The target was an MJ1316 RNA cyclic group end recognition domain-containing protein from a Candidatus Woesearchaeota archaeon, or possibly one domain of it. Its site spanned helices, strands and loops, with hydrophobic side chains set among charged ones. The binder was a nanobody. Every structure and outcome described here was computed, not measured.

Target sequence: MQTIRELLNKIRWDKKENPKEYTIGYLDRVKNRIIKLPLDELEELKTADFSFTIYDEQGHSHQIPFHRIKRVWKKNVLVWERKGLFLE

Starting nanobody, numbered sequentially like the target: QVQLVESGGGLVQPGGSLRLSCAASGFTFEDYRMNWYRQVPGQGLEWVTSIFLSGRTLYADSVKGRFTVSRDNPKSTVSLQMNSLKPEDTGVYYCMAFRVFSPENKHWGQGTQVTVSS

Computed backbone of the complex, before any changes:
Amino acid sequence: MQTIRELLNKIRWDKKENPKEYTIGYLDRVKNRIIKLPLDELEELKTADFSFTIYDEQGHSHQIPFHRIKRVWKKNVLVWERKGLFLE
Amino acid sequence: QVQLVESGGGLVQPGGSLRLSCAASGFTFEDYRMNWYRQVPGQGLEWVTSIFLSGRTLYADSVKGRFTVSRDNPKSTVSLQMNSLKPEDTGVYYCMAFRVFSPENKHWGQGTQVTVSS
Repeated sequence: MQTIRELLNKIRWDKKENPKEYTIGYLDRVKNRIIKLPLDELEELKTADFSFTIYDEQGHSHQIPFHRIKRVWKKNVLVWERKGLFLE
Repeated sequence: QVQLVESGGGLVQPGGSLRLSCAASGFTFEDYRMNWYRQVPGQGLEWVTSIFLSGRTLYADSVKGRFTVSRDNPKSTVSLQMNSLKPEDTGVYYCMAFRVFSPENKHWGQGTQVTVSS
């Protein structure tokens, strides 16, 4: 079963993959909802830390752990989903 | 050959305006987030503004309301309109192209000098 880290590494390093085609859905604990983010709008991918960073609307950086990523779409087709966590 | 060339710098009085331009070649411009950084004398490199592939913009607090970034994908250019300039804005302004999912994820220009002085 492919992990989110393995999927993001594939997208990062596989020359056949185009990051512009991907969207991630992650849990925003402050808003308590899933936020969709185009993959090319990340500030940074910190694979060794199992996290990514984004900018908020004030320009401040926020580090989000990979376990908050719940879904990934490629060209609007679901290609990865975190299993068995209906309470998240 | 990847190239970023900044232009439009110069000497301006406080309260004045300048428009910087960055011309890009040798890469697929529309795939990159475009950024402006500046190096202020006696300080390190400071992020100024970014414009994303979508057209979304972000600004450092020190320039919000005074600077406006824009991009023209057909012309492979990014521009920085700088209004209400202050002596603290003096520095060398660099254009930087960034792509988060690339081994060579940053390309830098050579810089253009902006001097705000009476």

In the starting model, the binder's CDR1 used D31 for a salt bridge to target K20. CDR2 lay along target D40, E41 and Y55, while CDR3 reached target R12, W13, P19, L39, L42, E44 and L45.

In round 1, F52G+S54Y+F101Y made predicted binding weaker. In CDR2, F52 had rested against target E41 and S54 had hydrogen-bonded to it. In CDR3, F101 had sat among target R12, P19, L39, L42 and L45, largely nonpolar surroundings that might suit an added hydroxyl poorly. The variant could not be placed reliably, so the starting design was kept.

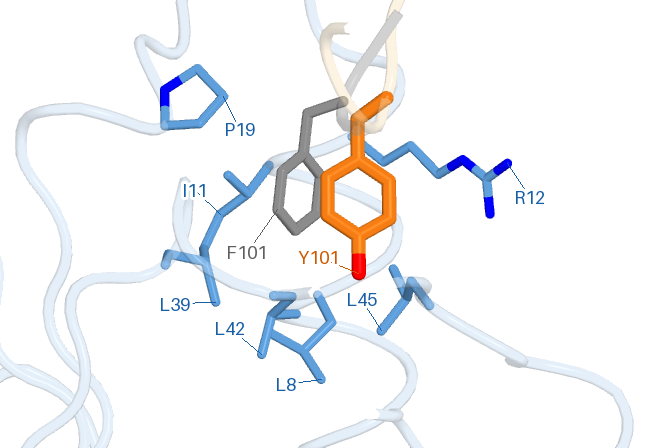
F101Y laid onto the earlier pose near target L39, L42 and L45, with the old side chain gray, the new one orange and target residues blue. In every panel, a dashed line is a polar contact in that particular model; only those that persist from model to model count as bonds in the text.

Under R33H+P103V, in round 2, the modelled interface became weaker. R33 in CDR1 had hydrogen-bonded to the backbone of target L42, and P103 in CDR3 had leaned on target W13. Histidine lacks arginine's reach and valine lacks proline's backbone constraint, but with no dependable pose, neither explanation could be checked.

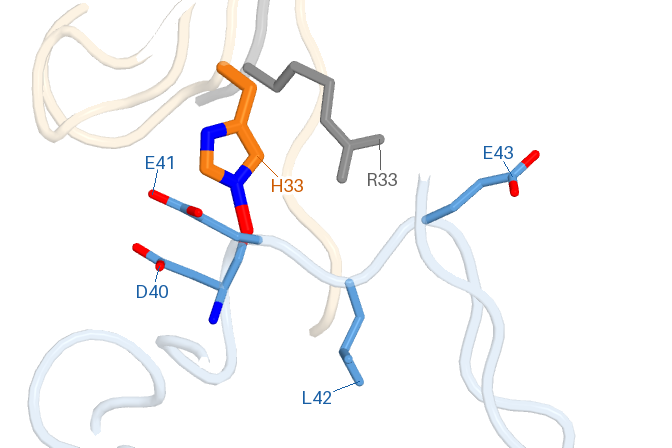
R33H beside target D40, E41, L42 and E43.

The predicted interface after round 3's F52H+F101G+P103E was plausibly less stable. Glycine removed the ring that had touched target L39 and L45, and glutamate put a charge where proline had met target W13. Histidine also made the contact with target E41 more polar. The complex was too uncertain to separate these effects.

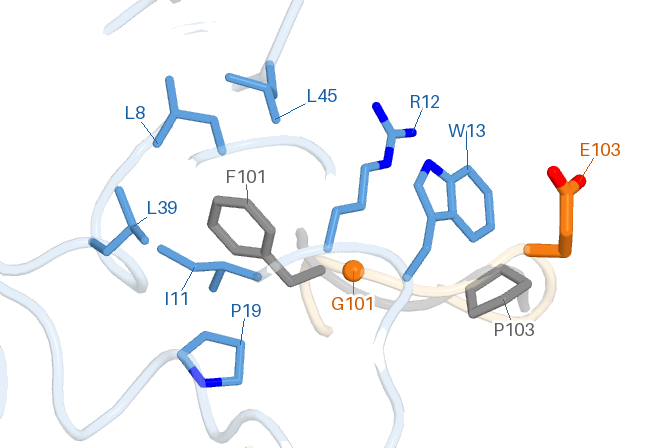
F101G+P103E laid onto the earlier pose near target W13, L39 and L45.

For R56L+S102R, in round 4, the computed call was worse. R56 in CDR2 had hydrogen-bonded to the backbone of target Y55, which a leucine side chain cannot do. S102 in CDR3 had had no lasting partner. No credible pose emerged to show what the new arginine did.

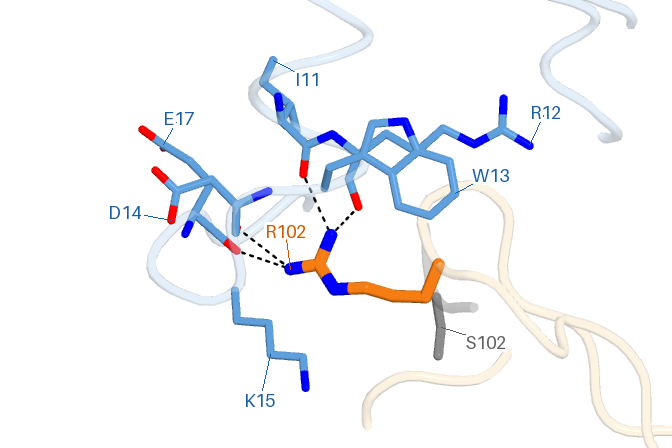
S102R near target I11, R12, D14 and E17.

In round 5, V100L+F101L within CDR3 was predicted to disfavor binding. V100 had lain against target E44, next to F101 in its hydrophobic patch. Both replacements were nonpolar, yet the binder's position became uncertain, suggesting that shape mattered as well as hydrophobicity.

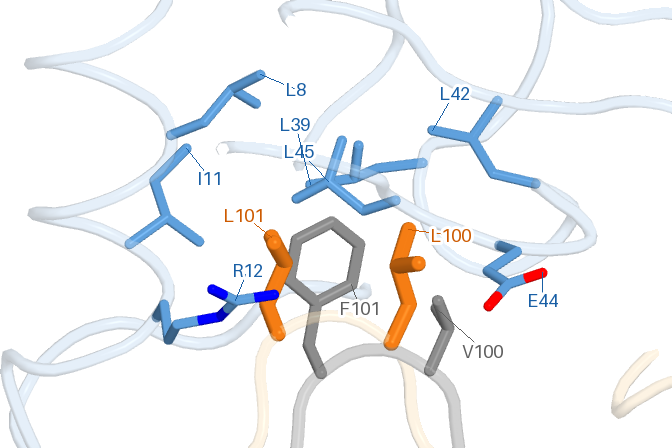
V100L+F101L near target L39, L42, E44 and L45.

Round 6's F52L+F101T weakened predicted binding. It removed the aromatic rings facing target E41 and the patch around target L39. Threonine was perhaps too short and polar for that patch, though no trustworthy pose showed this.

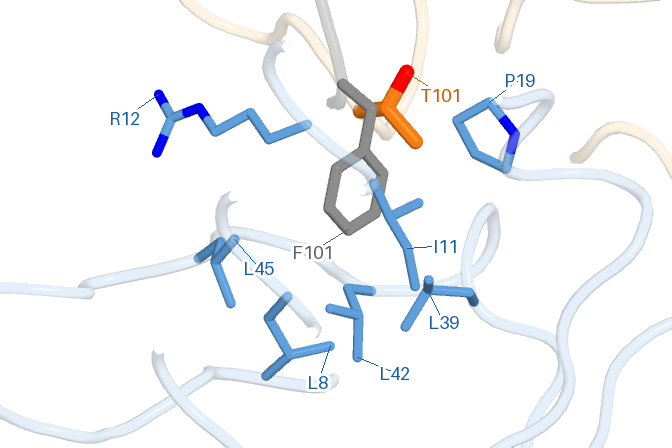
F101T laid onto the earlier pose near target P19, L39 and L45.

Under R56Y+P103G, in round 7, the interface was expected to weaken. The arginine bonded to target Y55 gave way to a ring, and the proline against target W13 to flexible glycine. The variant found no convincing placement, and the starting design remained the best design so far.

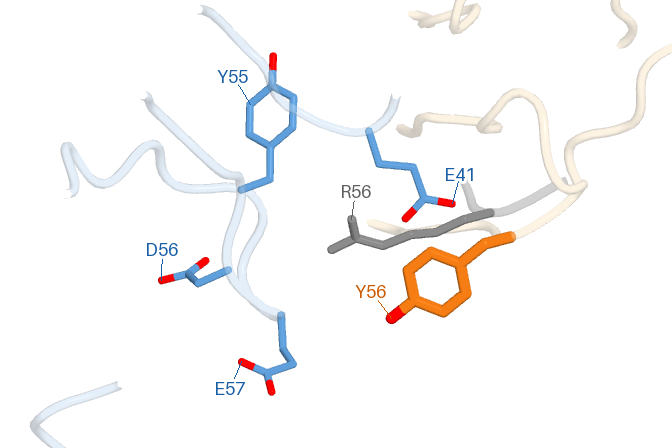
R56Y beside target E41, Y55, D56 and E57.

The modelled interface after round 8's L53M+V100T was plausibly about as stable as before. In CDR2, L53 had touched target K20 and D40, whereas methionine kept only D40. Threonine, shaped like valine but bearing a hydroxyl, traded contact with target E44 for packing against target L42 and a hydrogen bond to its backbone. Gains and losses may have cancelled, and neither substitution was kept.

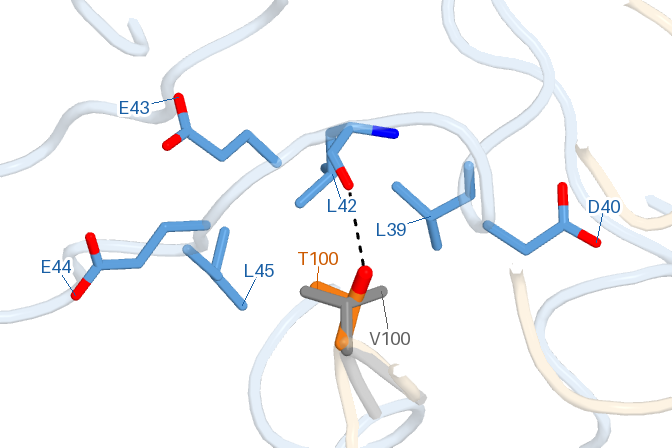
V100T near target D40, L42 and E44.

For F101M+S102R, in round 9, the predicted verdict was better, and this became the best design so far. Flexible, nonpolar M101 kept phenylalanine's contacts with target R12, P19, L39 and L45, exchanging L42 for I11. Where serine had lacked a partner, R102 lay against target R12 and P19 and hydrogen-bonded to the backbones of I11, R12 and E17. Arginine's long side chain and hydrogen-bond donors suit the exposed carbonyls where a helix gives way to a loop.

Elsewhere, binder R99 engaged target N18 and P19, the backbone of binder S54 bonded to target E41, and binder L53 left target K20. Since S102R had also been part of round 4's weaker variant, its value probably depended on its companions, and neither substitution could take sole credit.

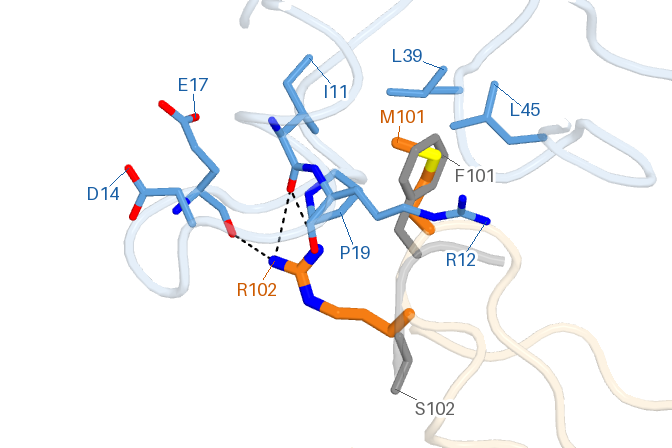
F101M+S102R among target I11, R12, E17, P19, L39 and L45.

In round 10, L53P+L58S within CDR2 was predicted to favor binding, and both were carried forward. L53 had rested on target D40, while proline only grazed D40 and E41. Serine preserved leucine's contact with target Y55, and binder R33 gained contact with target E43. These small shifts did not clearly explain the gain, though proline may have steadied the loop.

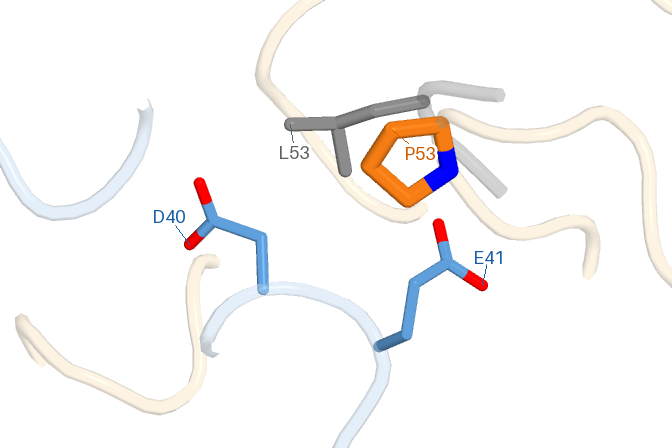
L53P beside target D40 and E41.

Round 11's R56H+R102L+E104Q made predicted binding much weaker. In the best design so far, R56 formed a salt bridge and a backbone hydrogen bond with target E41; histidine made no lasting contact. L102 lost arginine's backbone bonds and merely brushed target R12 and P19. Q104 gave up a faint contact with target W13, and binder S58 left target Y55. Losing polar anchors in both CDR2 and CDR3 was the likely cost.

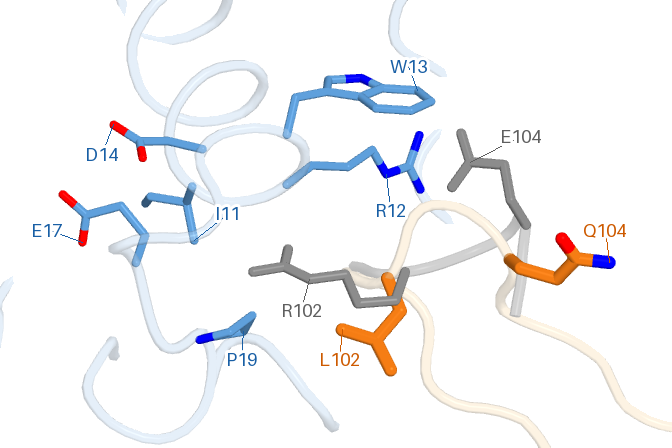
R102L+E104Q near target R12, W13, E17 and P19.

Under F52L+R102W, in round 12, the computed interface became far weaker, with no reliable pose. F52 had spanned target E41, E43 and Y55, and leucine offered less surface. Tryptophan, bulky and with little capacity to donate hydrogen bonds, probably could not reproduce arginine's hold on the backbones of target I11, R12 and E17.

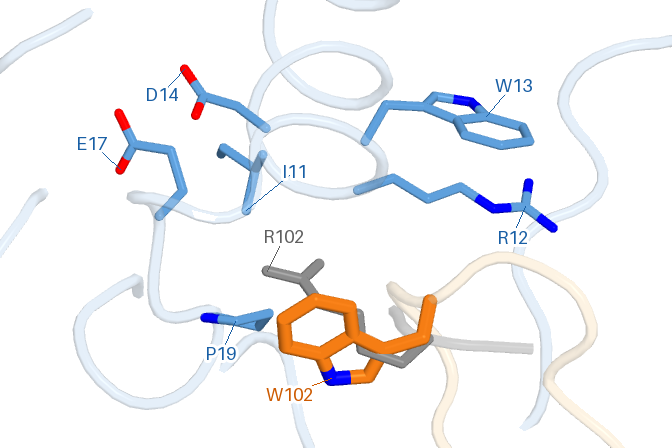
R102W near target I11, R12, W13 and E17.

The predicted interface after round 13's R99V+V100Y+R102D was plausibly far less stable. In CDR3, R99 had by then formed a salt bridge with target D40, which valine could not keep. Tyrosine added bulk where V100 had fitted against target D40, L42 and E44, and aspartate offered the target's carbonyls no donor. The binder's placement was unresolved, so any of these could have contributed.

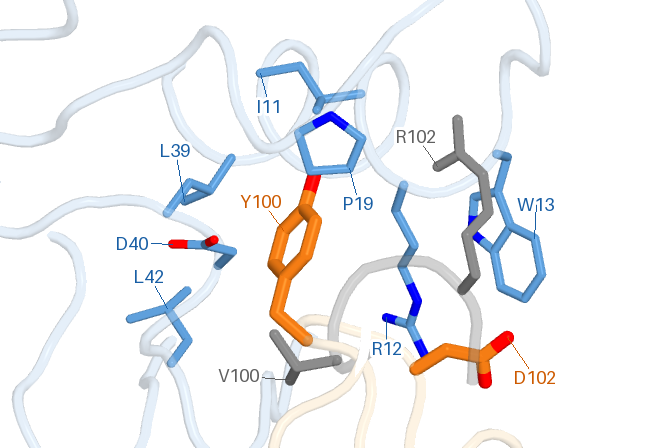
V100Y+R102D near target R12, P19, D40 and L42.

For P53V+R99D, in round 14, the computed call was far worse, again without a dependable pose. P53 had only skimmed target D40 and E41, whereas R99 had paired with D40. Replacing that attraction with like charges was the more obvious liability, although a change in CDR2's shape could not be excluded.

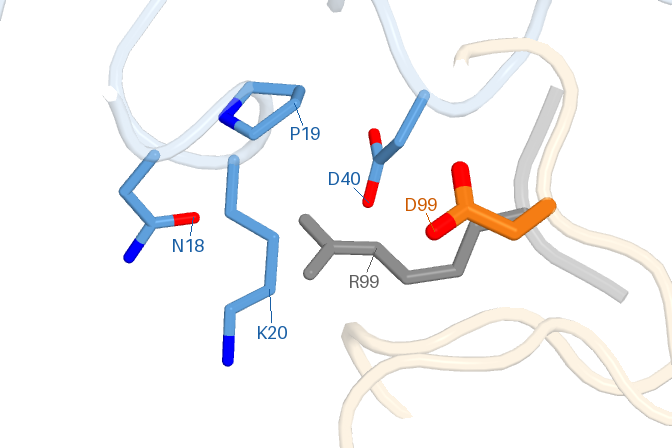
R99D near target N18, P19, K20 and D40.

In round 15, V100G+R102N within CDR3 was predicted to disfavor binding strongly. Glycine reduced valine's packing to a light touch on target L42. Asparagine, polar but short, lost arginine's backbone bonds and only grazed target R12 and W13. The binder shifted: its R33 lost bonds to the backbones of target L42 and E43, and its F52 left target Y55. New contacts from binder W47 to target G59 and binder F98 to target E43 apparently did not compensate.

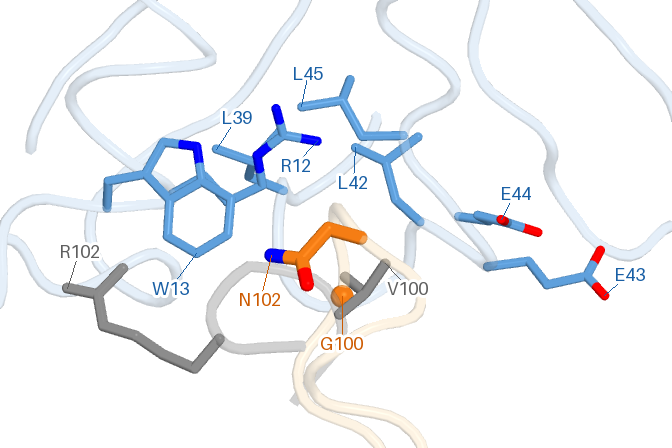
V100G+R102N near target R12, W13, L42 and E44.

Round 16's F52L+F98N+N105D strengthened predicted binding, and all were kept. L52 retained contact with target E41 and Y55 but not E43. Binder R56 moved from target E41 to lie against target Y55 and D56, bonding to the Y55 backbone, while binder K64 lost a bond to the backbone of target Q58. CDR3 positions 98 and 105 had no persistent target contact before or after, so the contacts left the gain largely unexplained. Leucine's fit here suggested that the changes at 101 and 102 had been the greater burden in rounds 6 and 12.

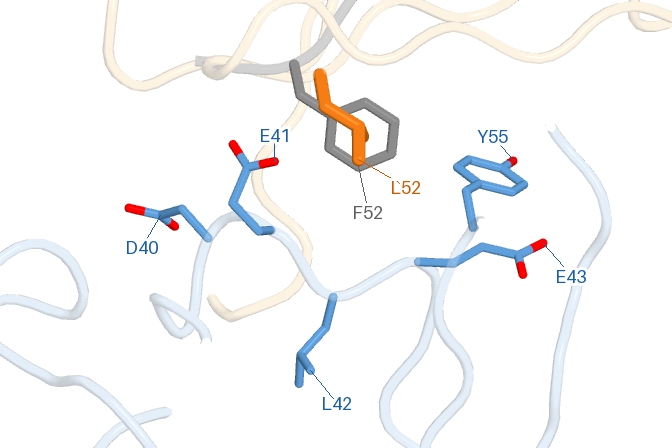
F52L beside target E41, E43 and Y55.

The best design overall carried F52L+L53P+L58S+F98N+F101M+S102R+N105D. It was predicted to bind far better than the start, with moderate confidence in its modelled interface.

Final sequence: QVQLVESGGGLVQPGGSLRLSCAASGFTFEDYRMNWYRQVPGQGLEWVTSILPSGRTSYADSVKGRFTVSRDNPKSTVSLQMNSLKPEDTGVYYCMANRVMRPEDKHWGQGTQVTVSS

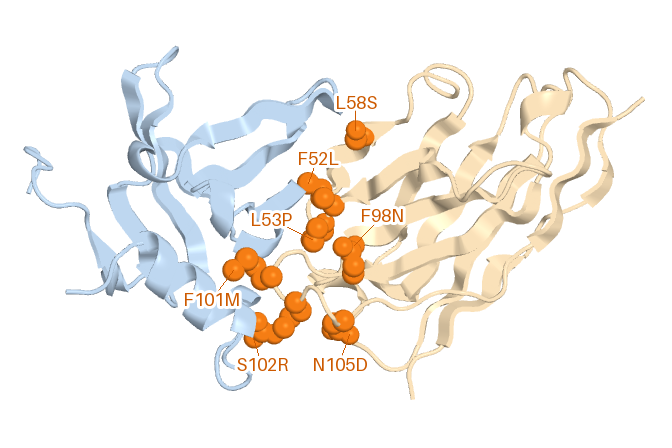
The whole final complex, with the target pale blue, the binder pale orange and side chains that differ from the start as orange spheres.

The predictions favored a CDR3 that combined hydrophobic fit with polar anchors. They preferred flexible methionine at 101 against target I11, P19, L39 and L45, together with arginine at 102 bonding to the backbones of target I11, R12, D14 and E17. Around these sat R99 paired with target D40, compact V100 against target L42 and E44, and P103 against target R12 and W13.

In the other loops, the favored design paired binder D31 with target K20 and bonded binder R33 to target Y55 and the E43 backbone. Binder S54 hydrogen-bonded to target E41, while binder L52, R56 and S58 gathered around target Y55, with proline at 53 supplying little direct contact.

The predictions argued against replacing the arginines at 33, 56, 99 and 102 or the proline at 103, against an acid facing target D40, against glycine or larger side chains at 100, and against small or hydroxyl-bearing ones at 101. Because every substitution was tried in combination, these preferences remained inferences.